# Residue Changes in a Nanobody Against Replication Factor A Protein 3

The target is replication factor A protein 3 from Scheffersomyces; the sequence shown may be one domain of it.

Target sequence: MNAMSIRVDATRLQQFQGKVVRVMGRCELFNTNDMRGKLESNGPIPIKSPSQILEAGKNYEIIGRIGSGDDLTVQVYTMTELSDDFNLEVAKKLVDFVHKVPELFYTT

Starting nanobody, the first template: QVQLVESGGGLVQAGGSLRLSCAASGSISELDIWGWYRQAPGKQRELVAAIVAGEPPRYADSVKGRFTLSRDNAKNTVYLQMNSLKPEDTAVYYCNVIAKDDYWGQGTQVTVSS

The two are predicted to dock like this:
Amino acid sequence: MNAMSIRVDATRLQQFQGKVVRVMGRCELFNTNDMRGKLESNGPIPIKSPSQILEAGKNYEIIGRIGSGDDLTVQVYTMTELSDDFNLEVAKKLVDFVHKVPELFYTT
Amino acid sequence: QVQLVESGGGLVQAGGSLRLSCAASGSISELDIWGWYRQAPGKQRELVAAIVAGEPPRYADSVKGRFTLSRDNAKNTVYLQMNSLKPEDTAVYYCNVIAKDDYWGQGTQVTVSS
Repeated sequence: MNAMSIRVDATRLQQFQGKVVRVMGRCELFNTNDMRGKLESNGPIPIKSPSQILEAGKNYEIIGRIGSGDDLTVQVYTMTELSDDFNLEVAKKLVDFVHKVPELFYTT
Repeated sequence: QVQLVESGGGLVQAGGSLRLSCAASGSISELDIWGWYRQAPGKQRELVAAIVAGEPPRYADSVKGRFTLSRDNAKNTVYLQMNSLKPEDTAVYYCNVIAKDDYWGQGTQVTVSS
């Protein structure tokens, strides 16, 4: 596996459960009492972000680990705020693109 | 309305080099995927190189080490530097951009003579 995290959206969480992944999405809600929230990325992605606050309505690229067992919550390791020009439909196309040609992106 | 303008194709001897350019005529969003595809007669179109915004370029195995894809964000342009060209590289090369809409260039012929 190359050094870059595998890009996923909500439809791929189960497939990559337990792995470190890269997600782009819009924060739909974030509760600072428990540091948990939800990203929209071709569907809902539950997140927990123990040390970093996300703001609802803003766009992020995160690197995080998908949980184990029945828990698909992504624990956020790092995040970067994306511009207001960010487009969720293009993000979906990007995920679809890299998984159509994984030999270019995720294998040696 | 965005148009992709390709240039740089032509006839070259084996071992030679060409540099393809693909410039977008209008503004494209910050999140985008630029790719070069090629299609030889009677063959399926194949992805040669691609660059996702903010990431290093990626290449098909058949061209690794010989082709270099680069991007000039200020000019909305990508380049494909093709070195050590082989007759097997002969094809029509297409620029593609995936953004809000999908855009394709008309293609540029690359012919590598032995």

All structures and binding outcomes below are computed by a structure prediction model, not measured. Residues are numbered sequentially along each chain shown, not by an antibody scheme.

## I33V

This mutant is predicted to bind about as tightly as the template, the starting nanobody, which therefore stays in place. Position 33 is in CDR1. The template's Ile33 packs on the target's Leu94 and Phe97, two oily residues on a helix, and Val33 packs on the same pair. Valine is only slightly smaller than isoleucine and just as nonpolar, which probably explains why so little changes.

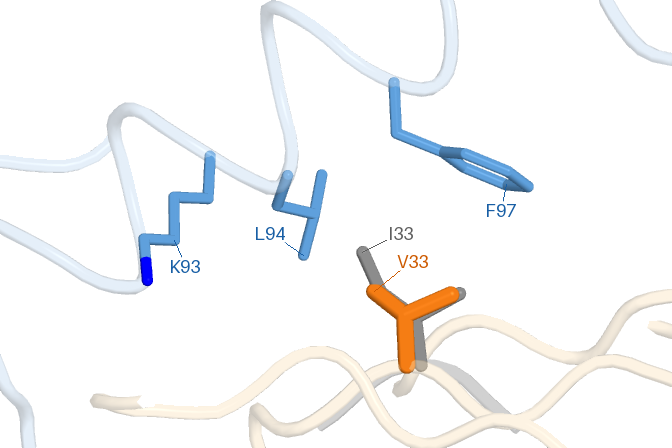
Close-up of I33V, with the old side chain in gray, the new one in orange and the target's Lys93, Leu94 and Phe97 in blue. Throughout, dashed lines are the polar contacts of just the one model drawn; the text follows the consensus of the predictions, so the two can differ.

## R58M

The R58M mutant is predicted to bind far more weakly, and the template is kept. Arg58 sits in CDR2 and lies against the target's Leu104 and Phe105, near the end of the target chain. Methionine might seem a natural partner for two oily residues, yet the model cannot place Met58 with confidence, so its contacts can't be read. What is certain is that the change removes a positive charge and the ability to hydrogen bond through the side chain. The loss may come from there, but this mutant alone doesn't prove it.

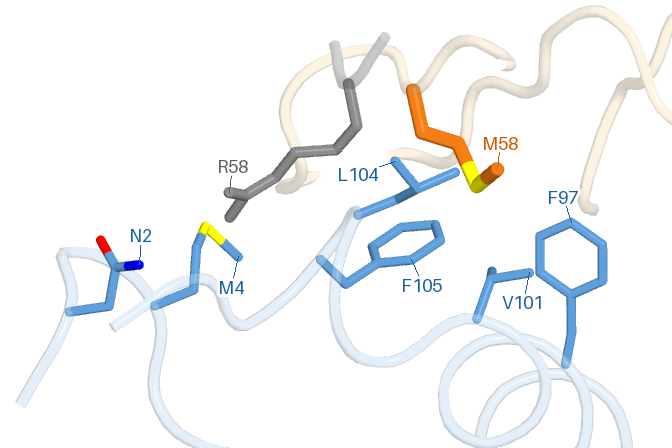
Close-up of R58M, with the target's Asn2, Met4, Phe97, Val101, Leu104 and Phe105.

## E30S

With this CDR1 change, the mutant is predicted to bind more tightly, and it becomes the new template. In the old template, the acidic Glu30 sits close to the target's Asp85, a loop residue that is also acidic. Ser30 takes away that like-charge clash. Its side chain hydrogen bonds to the target's Ser83 and Asp85, and its backbone makes a further hydrogen bond to Asp85. A likely reading is that replacing repulsion with a small, neutral, polar group suits this acidic spot.

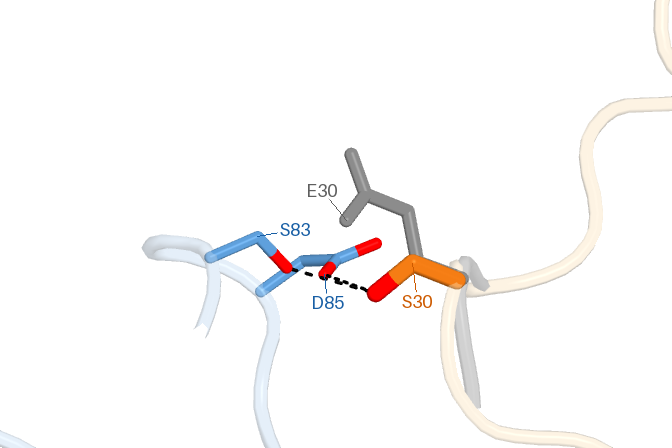
Close-up of E30S, with the target's Ser83 and Asp85.

## R58M + Y59M

This double mutant is predicted to bind far more weakly than the template, which stays as it was. Both changes are in CDR2. In the current template, Arg58 packs on the target's Leu104 and Phe105, and its side chain also hydrogen bonds to the backbone of Phe105. Its neighbor Tyr59 only grazes Leu104. Neither new methionine is placed confidently. R58M was also predicted to do great harm by itself, in the earlier template, so it may account for much of the loss here; the share due to Y59M can't be separated out.

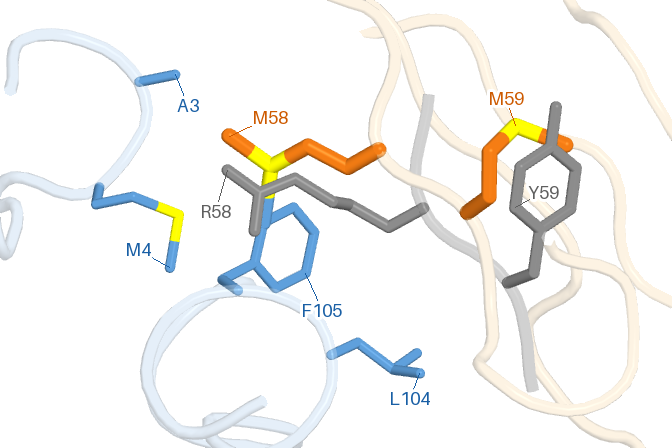
Close-up of R58M + Y59M, with the target's Ala3, Met4, Leu104 and Phe105.

## L31F

The L31F mutant is predicted to bind more tightly and becomes the template, carrying Phe31 alongside Ser30. Leu31, in CDR1, packs on the target's Met24, Phe86, Val90, Ala91 and Leu94. Phe31 keeps Met24 and Phe86 but exchanges the helix residues for Leu82 and Asp85 in the neighboring loops. Next to it, the binder's Ser29 gains packing on Asp85 and side-chain hydrogen bonds to both its side chain and its backbone, while Ser30 loses its hydrogen bond to Ser83. The larger aromatic ring probably suits the mostly oily surface around Met24 and Phe86, and the new Ser29 contacts may help as well.

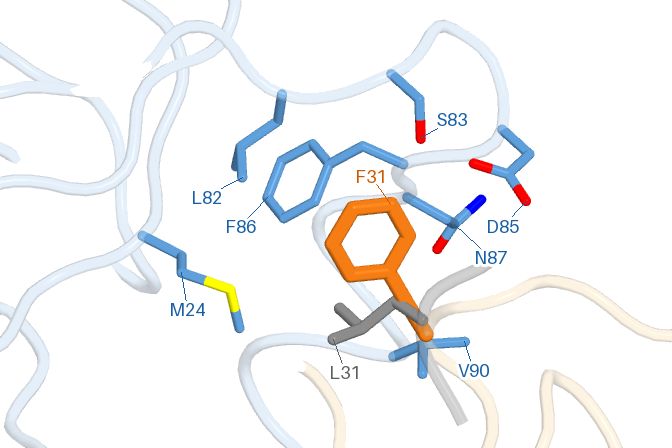
Close-up of L31F, with the target's Met24, Leu82, Ser83, Asp85, Phe86, Asn87 and Val90.

## F31L + R58A

Here the prediction is far weaker binding, so Phe31 and Arg58 remain in the template. F31L restores the original CDR1 leucine, which now packs only on the target's Phe86, and Ser29 loses its side-chain hydrogen bonds to Asp85. In CDR2, Ala58 still touches Leu104 and Phe105 but can't make the side-chain hydrogen bond that Arg58 makes to the backbone of Phe105. Contacts are lost at both ends of the interface, and this mutant doesn't show which loss costs more.

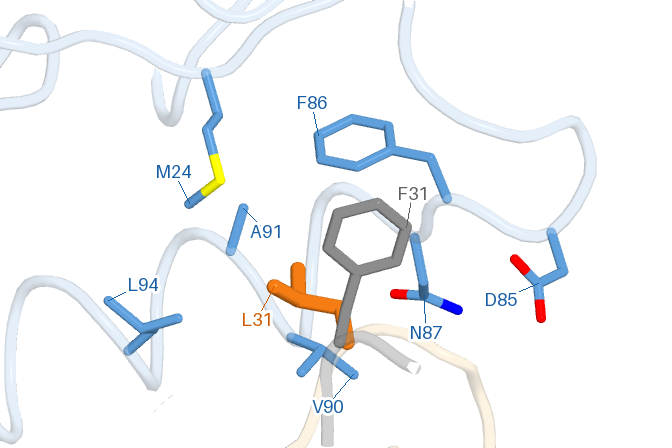
Close-up of F31L, one of the two changes in this mutant, with the target's Met24, Asp85, Phe86, Asn87, Val90, Ala91 and Leu94.

## A53S

This mutant is predicted to bind about as tightly as the template, which is retained. Ala53 is a CDR2 residue whose backbone hydrogen bonds to the target's Arg7. Ser53 makes the same backbone contact, and its added hydroxyl finds no recorded partner on the target. Since serine is nearly as small as alanine, the loop can presumably hold its position.

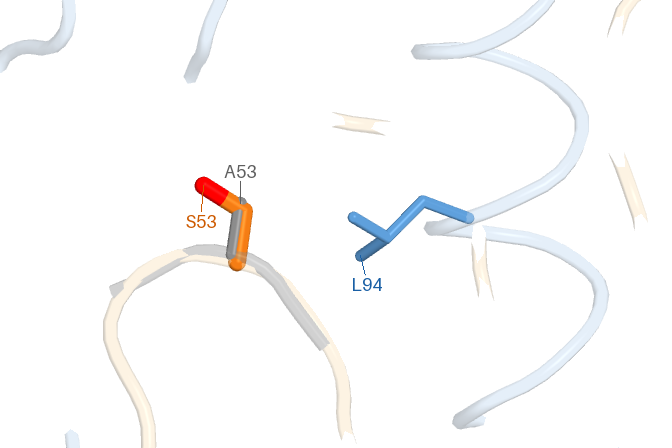
Close-up of A53S, with the target's Leu94.

## A99K

A99K is predicted to bind more weakly, and the template doesn't change. Ala99 lies in CDR3, where its backbone hydrogen bonds to the target's Lys93 on the helix. Lys99 loses that bond and makes only marginal contact with Val90 and Lys93. Elsewhere, the binder's Glu55 gains some packing on Phe105, evidently not enough to compensate. Placing a second positive charge beside Lys93 is a plausible cause.

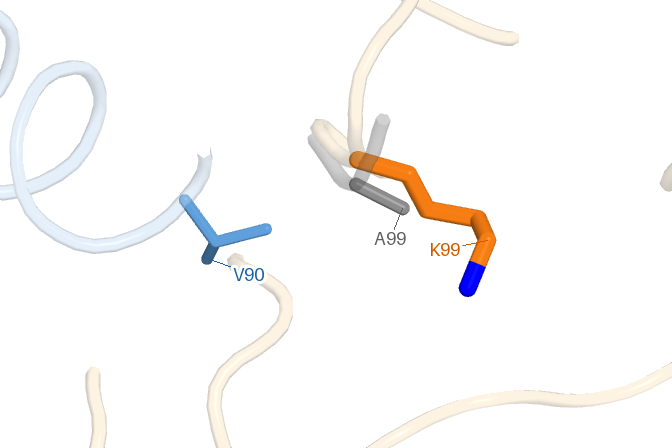
Close-up of A99K, with the target's Val90.

## F31Y + R58K

Together, these two changes are predicted to leave binding about the same, and the template keeps Phe31 and Arg58. Tyr31 holds every packing contact of Phe31, on Met24, Leu82, Asp85 and Phe86, and its side chain adds hydrogen bonds to Ser83, including one to that residue's backbone. Lys58 still packs on Leu104 and Phe105 but loses the hydrogen bond to the backbone of Phe105. The backbone of the binder's Gly54 also loses its hydrogen bond to the target's Arg22. Gains at one end may be offsetting losses at the other, though only the single changes could confirm it.

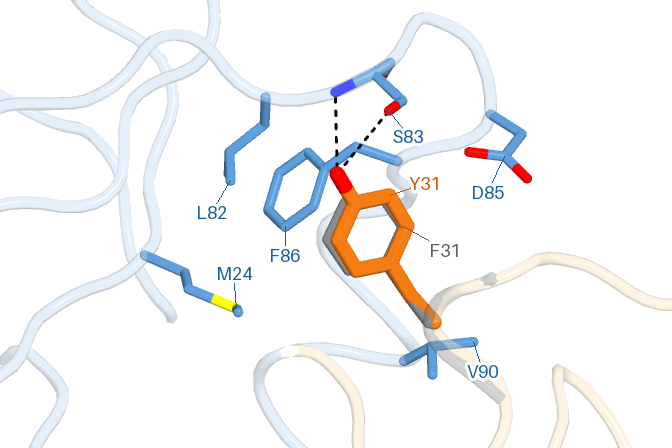
Close-up of F31Y, one of the two changes in this mutant, with the target's Met24, Leu82, Ser83, Asp85, Phe86 and Val90.

## I33T + A53L

This mutant is predicted to bind more weakly, so neither change is carried forward. In CDR1, Thr33 keeps its packing on Phe97 but loses Leu94. In CDR2, Leu53 still makes the backbone hydrogen bond to Arg7. Around Asp85, Ser29 loses its packing and its hydrogen bond to the target backbone, and Ser30 loses its backbone hydrogen bond. Threonine is more polar than isoleucine, which may fit this oily patch less well, but the bulkier Leu53 could be at fault too.

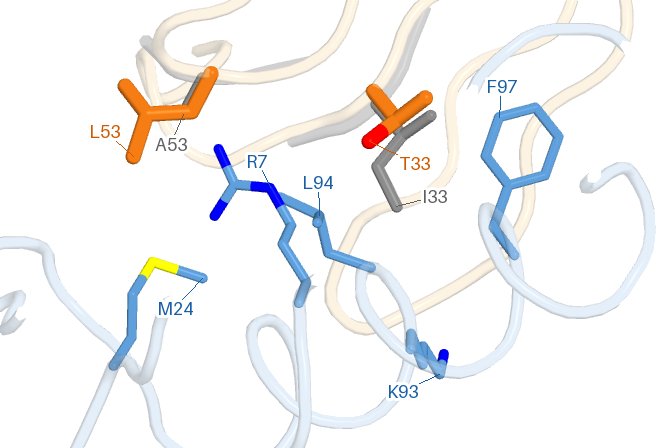
Close-up of I33T + A53L, with the target's Arg7, Met24, Lys93, Leu94 and Phe97.

## S29A

The S29A mutant is predicted to bind more weakly, and the template stands. In CDR1, the side chain of Ser29 hydrogen bonds to both the backbone and the side chain of the target's Asp85, and also packs on it. Ala29 retains only the packing. Farther along, the binder's Val52 loses its contact with Phe97. Alanine is almost the same size as serine, so the missing hydroxyl is the likeliest cause.

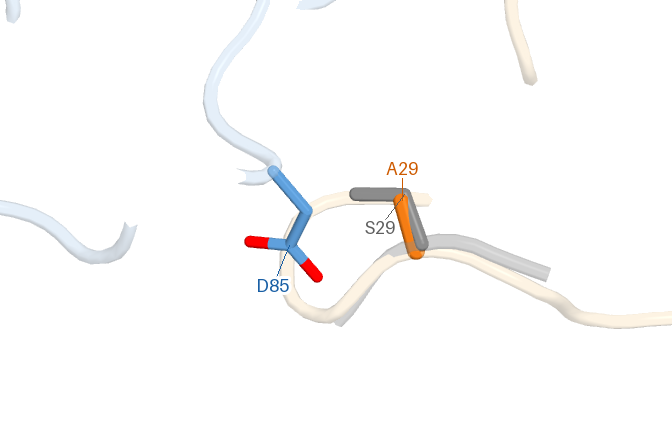
Close-up of S29A, with the target's Asp85.

## A53D

Predicted binding is weaker for this mutant, and Ala53 stays in the template. On charge alone, an acidic residue near the target's Arg7 and Arg22 looks promising. In the model, however, Asp53 makes only slight contact with the two arginines, and the backbone hydrogen bond from position 53 to Arg7 is gone. The lost bond may explain the result; the contacts don't show why the opposite charges fail to pair.

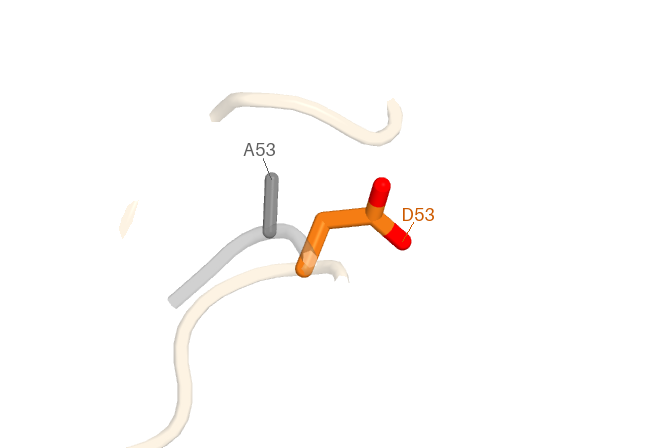
Close-up of A53D, with no target residue close enough to be drawn.

## E55W

This CDR2 mutant is also predicted to bind more weakly, leaving the template unchanged. Glu55 forms salt bridges with the target's Arg7 and Arg22. Trp55 instead packs on Arg7, Val98, Phe105 and Tyr106, and its side chain hydrogen bonds to the backbone of Phe105, while Arg58 loses its own hydrogen bond there. So the new residue has plenty of contacts, yet the prediction worsens. The likely reason is that a neutral ring can't replace a negative charge facing two arginines.

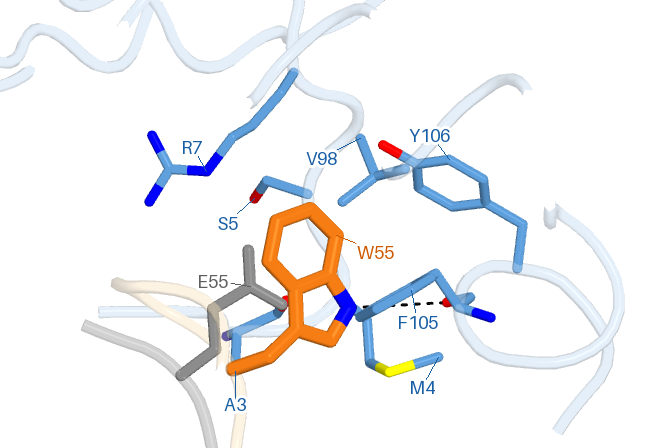
Close-up of E55W, with the target's Ala3, Met4, Ser5, Arg7, Val98, Phe105 and Tyr106.

## R58A

Alone, R58A is predicted to bind more weakly, and Arg58 is kept. Ala58 still packs on Leu104 and Phe105, but the side-chain hydrogen bond to the backbone of Phe105 disappears. Alanine is short and uncharged, so that polar contact is a reasonable suspect. The drop is smaller than for F31L + R58A, which fits the idea that the leucine at position 31 added to the damage there.

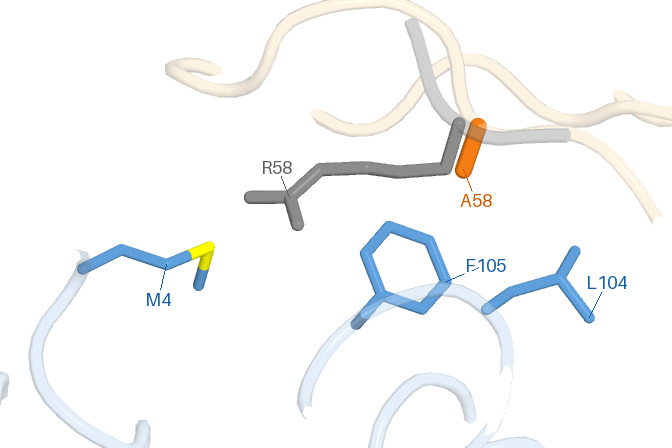
Close-up of R58A, with the target's Met4, Leu104 and Phe105.

## S29E + S30A

This pair of CDR1 changes is predicted to weaken binding greatly, and both serines stay in the template. Ser29 and Ser30 each hydrogen bond to the target's Asp85. Glu29 instead brings a negative charge close to that acidic residue, and Ala30 has no steady contact with the target. Phe31 also loses its packing on Asp85, and Gly54 its backbone hydrogen bond to Arg22. Like-charge repulsion is a probable factor, as at Glu30 in the starting nanobody, but the two changes can't be weighed separately.

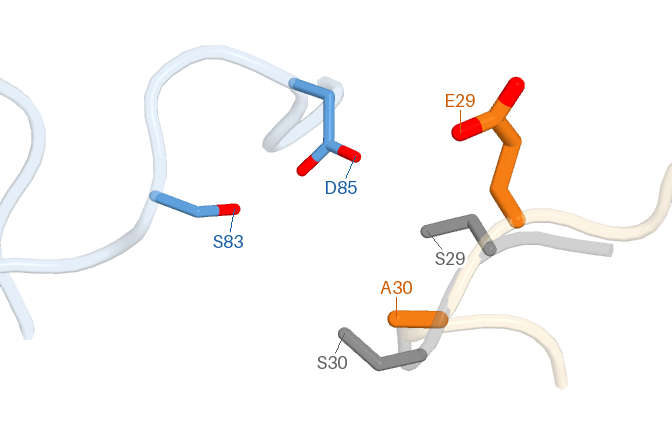
Close-up of S29E + S30A, with the target's Ser83 and Asp85.

## S29P

S29P is predicted to bind far more weakly, so the template still carries Ser29. Pro29 merely brushes the target's Asp85, and both side-chain hydrogen bonds are gone. The disturbance reaches further: Phe31 loses Asp85, Val52 loses Phe97, and the backbone of Ala53 loses its hydrogen bond to Arg7. Proline has no side-chain hydrogen-bonding group and is unusually rigid, so it may both remove the polar contact and unsettle the loop.

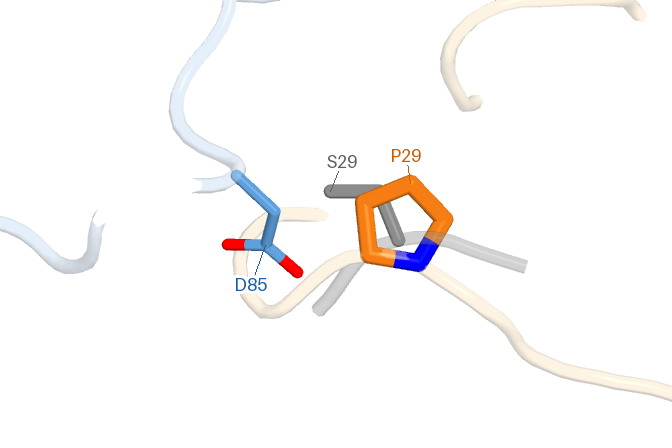
Close-up of S29P, with the target's Asp85.

## I33V + E55D

This double mutant is predicted to bind more tightly and becomes the template, with Val33 and Asp55 both carried forward. Val33 packs on Leu94 and Phe97, as Ile33 does. Asp55 keeps the salt bridges to Arg7 and Arg22, using a side chain shorter than glutamate's. The listed contacts are therefore the same in kind and don't explain the gain. Because I33V made almost no difference in the starting nanobody, E55D is the likelier contributor, but it is never tested alone.

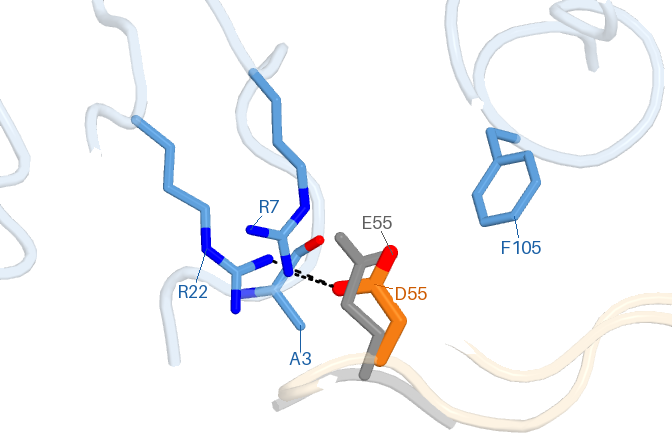
Close-up of E55D, one of the two changes in this mutant, with the target's Ala3, Arg7, Arg22 and Phe105.

## G54F

The G54F mutant is predicted to bind more weakly, and the template is unchanged. Gly54, in CDR2, hydrogen bonds to the target's Arg22 through its backbone. Phe54 has no steady contact with the target, and the neighboring Ala53 loses its backbone hydrogen bond to Arg7. A bulky ring probably doesn't fit where the loop backbone needs to come close to the arginines.

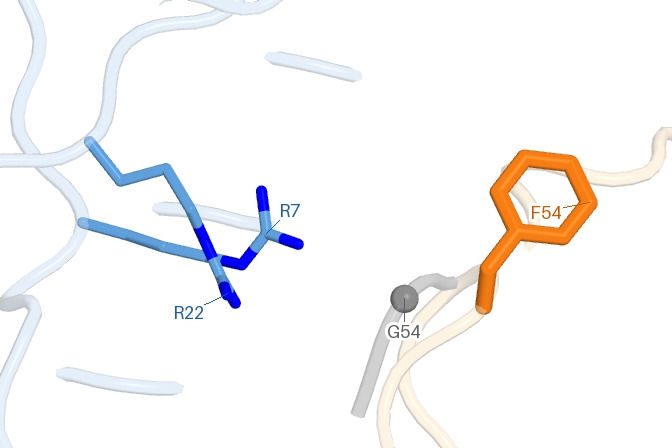
Close-up of G54F, with the target's Arg7 and Arg22.

## The best design

The best design is the I33V + E55D mutant, which carries four changes from the starting nanobody: E30S, L31F, I33V and E55D. It is predicted to bind far more tightly than the start, and the model is confident about its interface.

Best nanobody: QVQLVESGGGLVQAGGSLRLSCAASGSISSFDVWGWYRQAPGKQRELVAAIVAGDPPRYADSVKGRFTLSRDNAKNTVYLQMNSLKPEDTAVYYCNVIAKDDYWGQGTQVTVSS

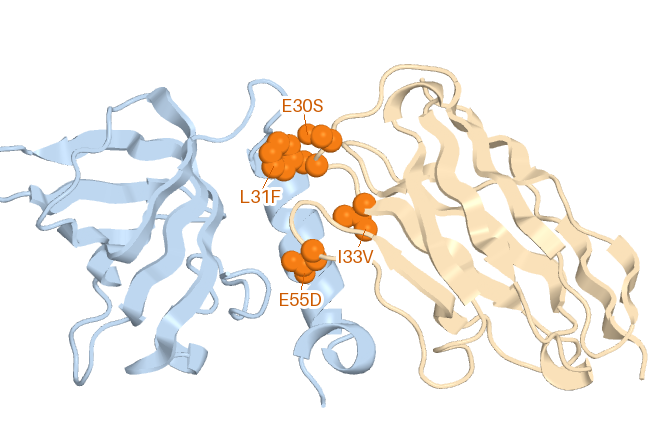
The whole final complex, with the target in pale blue, the binder in pale orange and the side chains that differ from the start as orange spheres.

## What this target wants from a binder

Around the target's acidic Asp85, the predictions favor small, neutral, polar side chains. Serine at position 29 does better than alanine or proline, and serine at 30 does better than glutamate. Negative charge is best avoided here.

At position 31, beside Met24, Leu82 and Phe86, they favor an aromatic residue over leucine. Phenylalanine has the clearest support; tyrosine looks tolerable, though it was tested only together with R58K. At position 33, facing Leu94 and Phe97, isoleucine and valine serve about equally well. Threonine is doubtful, having appeared only alongside A53L.

Facing Arg7 and Arg22, position 55 should be acidic. Aspartate may be better than glutamate, while tryptophan does worse despite its many contacts. Next to it, position 53 accepts alanine or serine but not aspartate, and position 54 favors glycine over phenylalanine. Here the loop's own backbone does the bonding, so bulk is a risk.

At position 58, against Leu104 and Phe105, arginine is the safest choice: it combines packing with a side-chain hydrogen bond. Alanine weakens predicted binding and methionine does so severely, while lysine was tolerated in its one test, alongside F31Y. At position 99, near Lys93, the predictions favor alanine over lysine.

Leu47, Ala50, Val52 and Ile98 supply further nonpolar packing, mostly around Phe97, and the backbone of Lys100 bonds to Lys93. None of these five was varied, so their importance is inferred from contacts alone. The broader lesson is to match charge and size to each patch, since adding contacts doesn't by itself improve the prediction.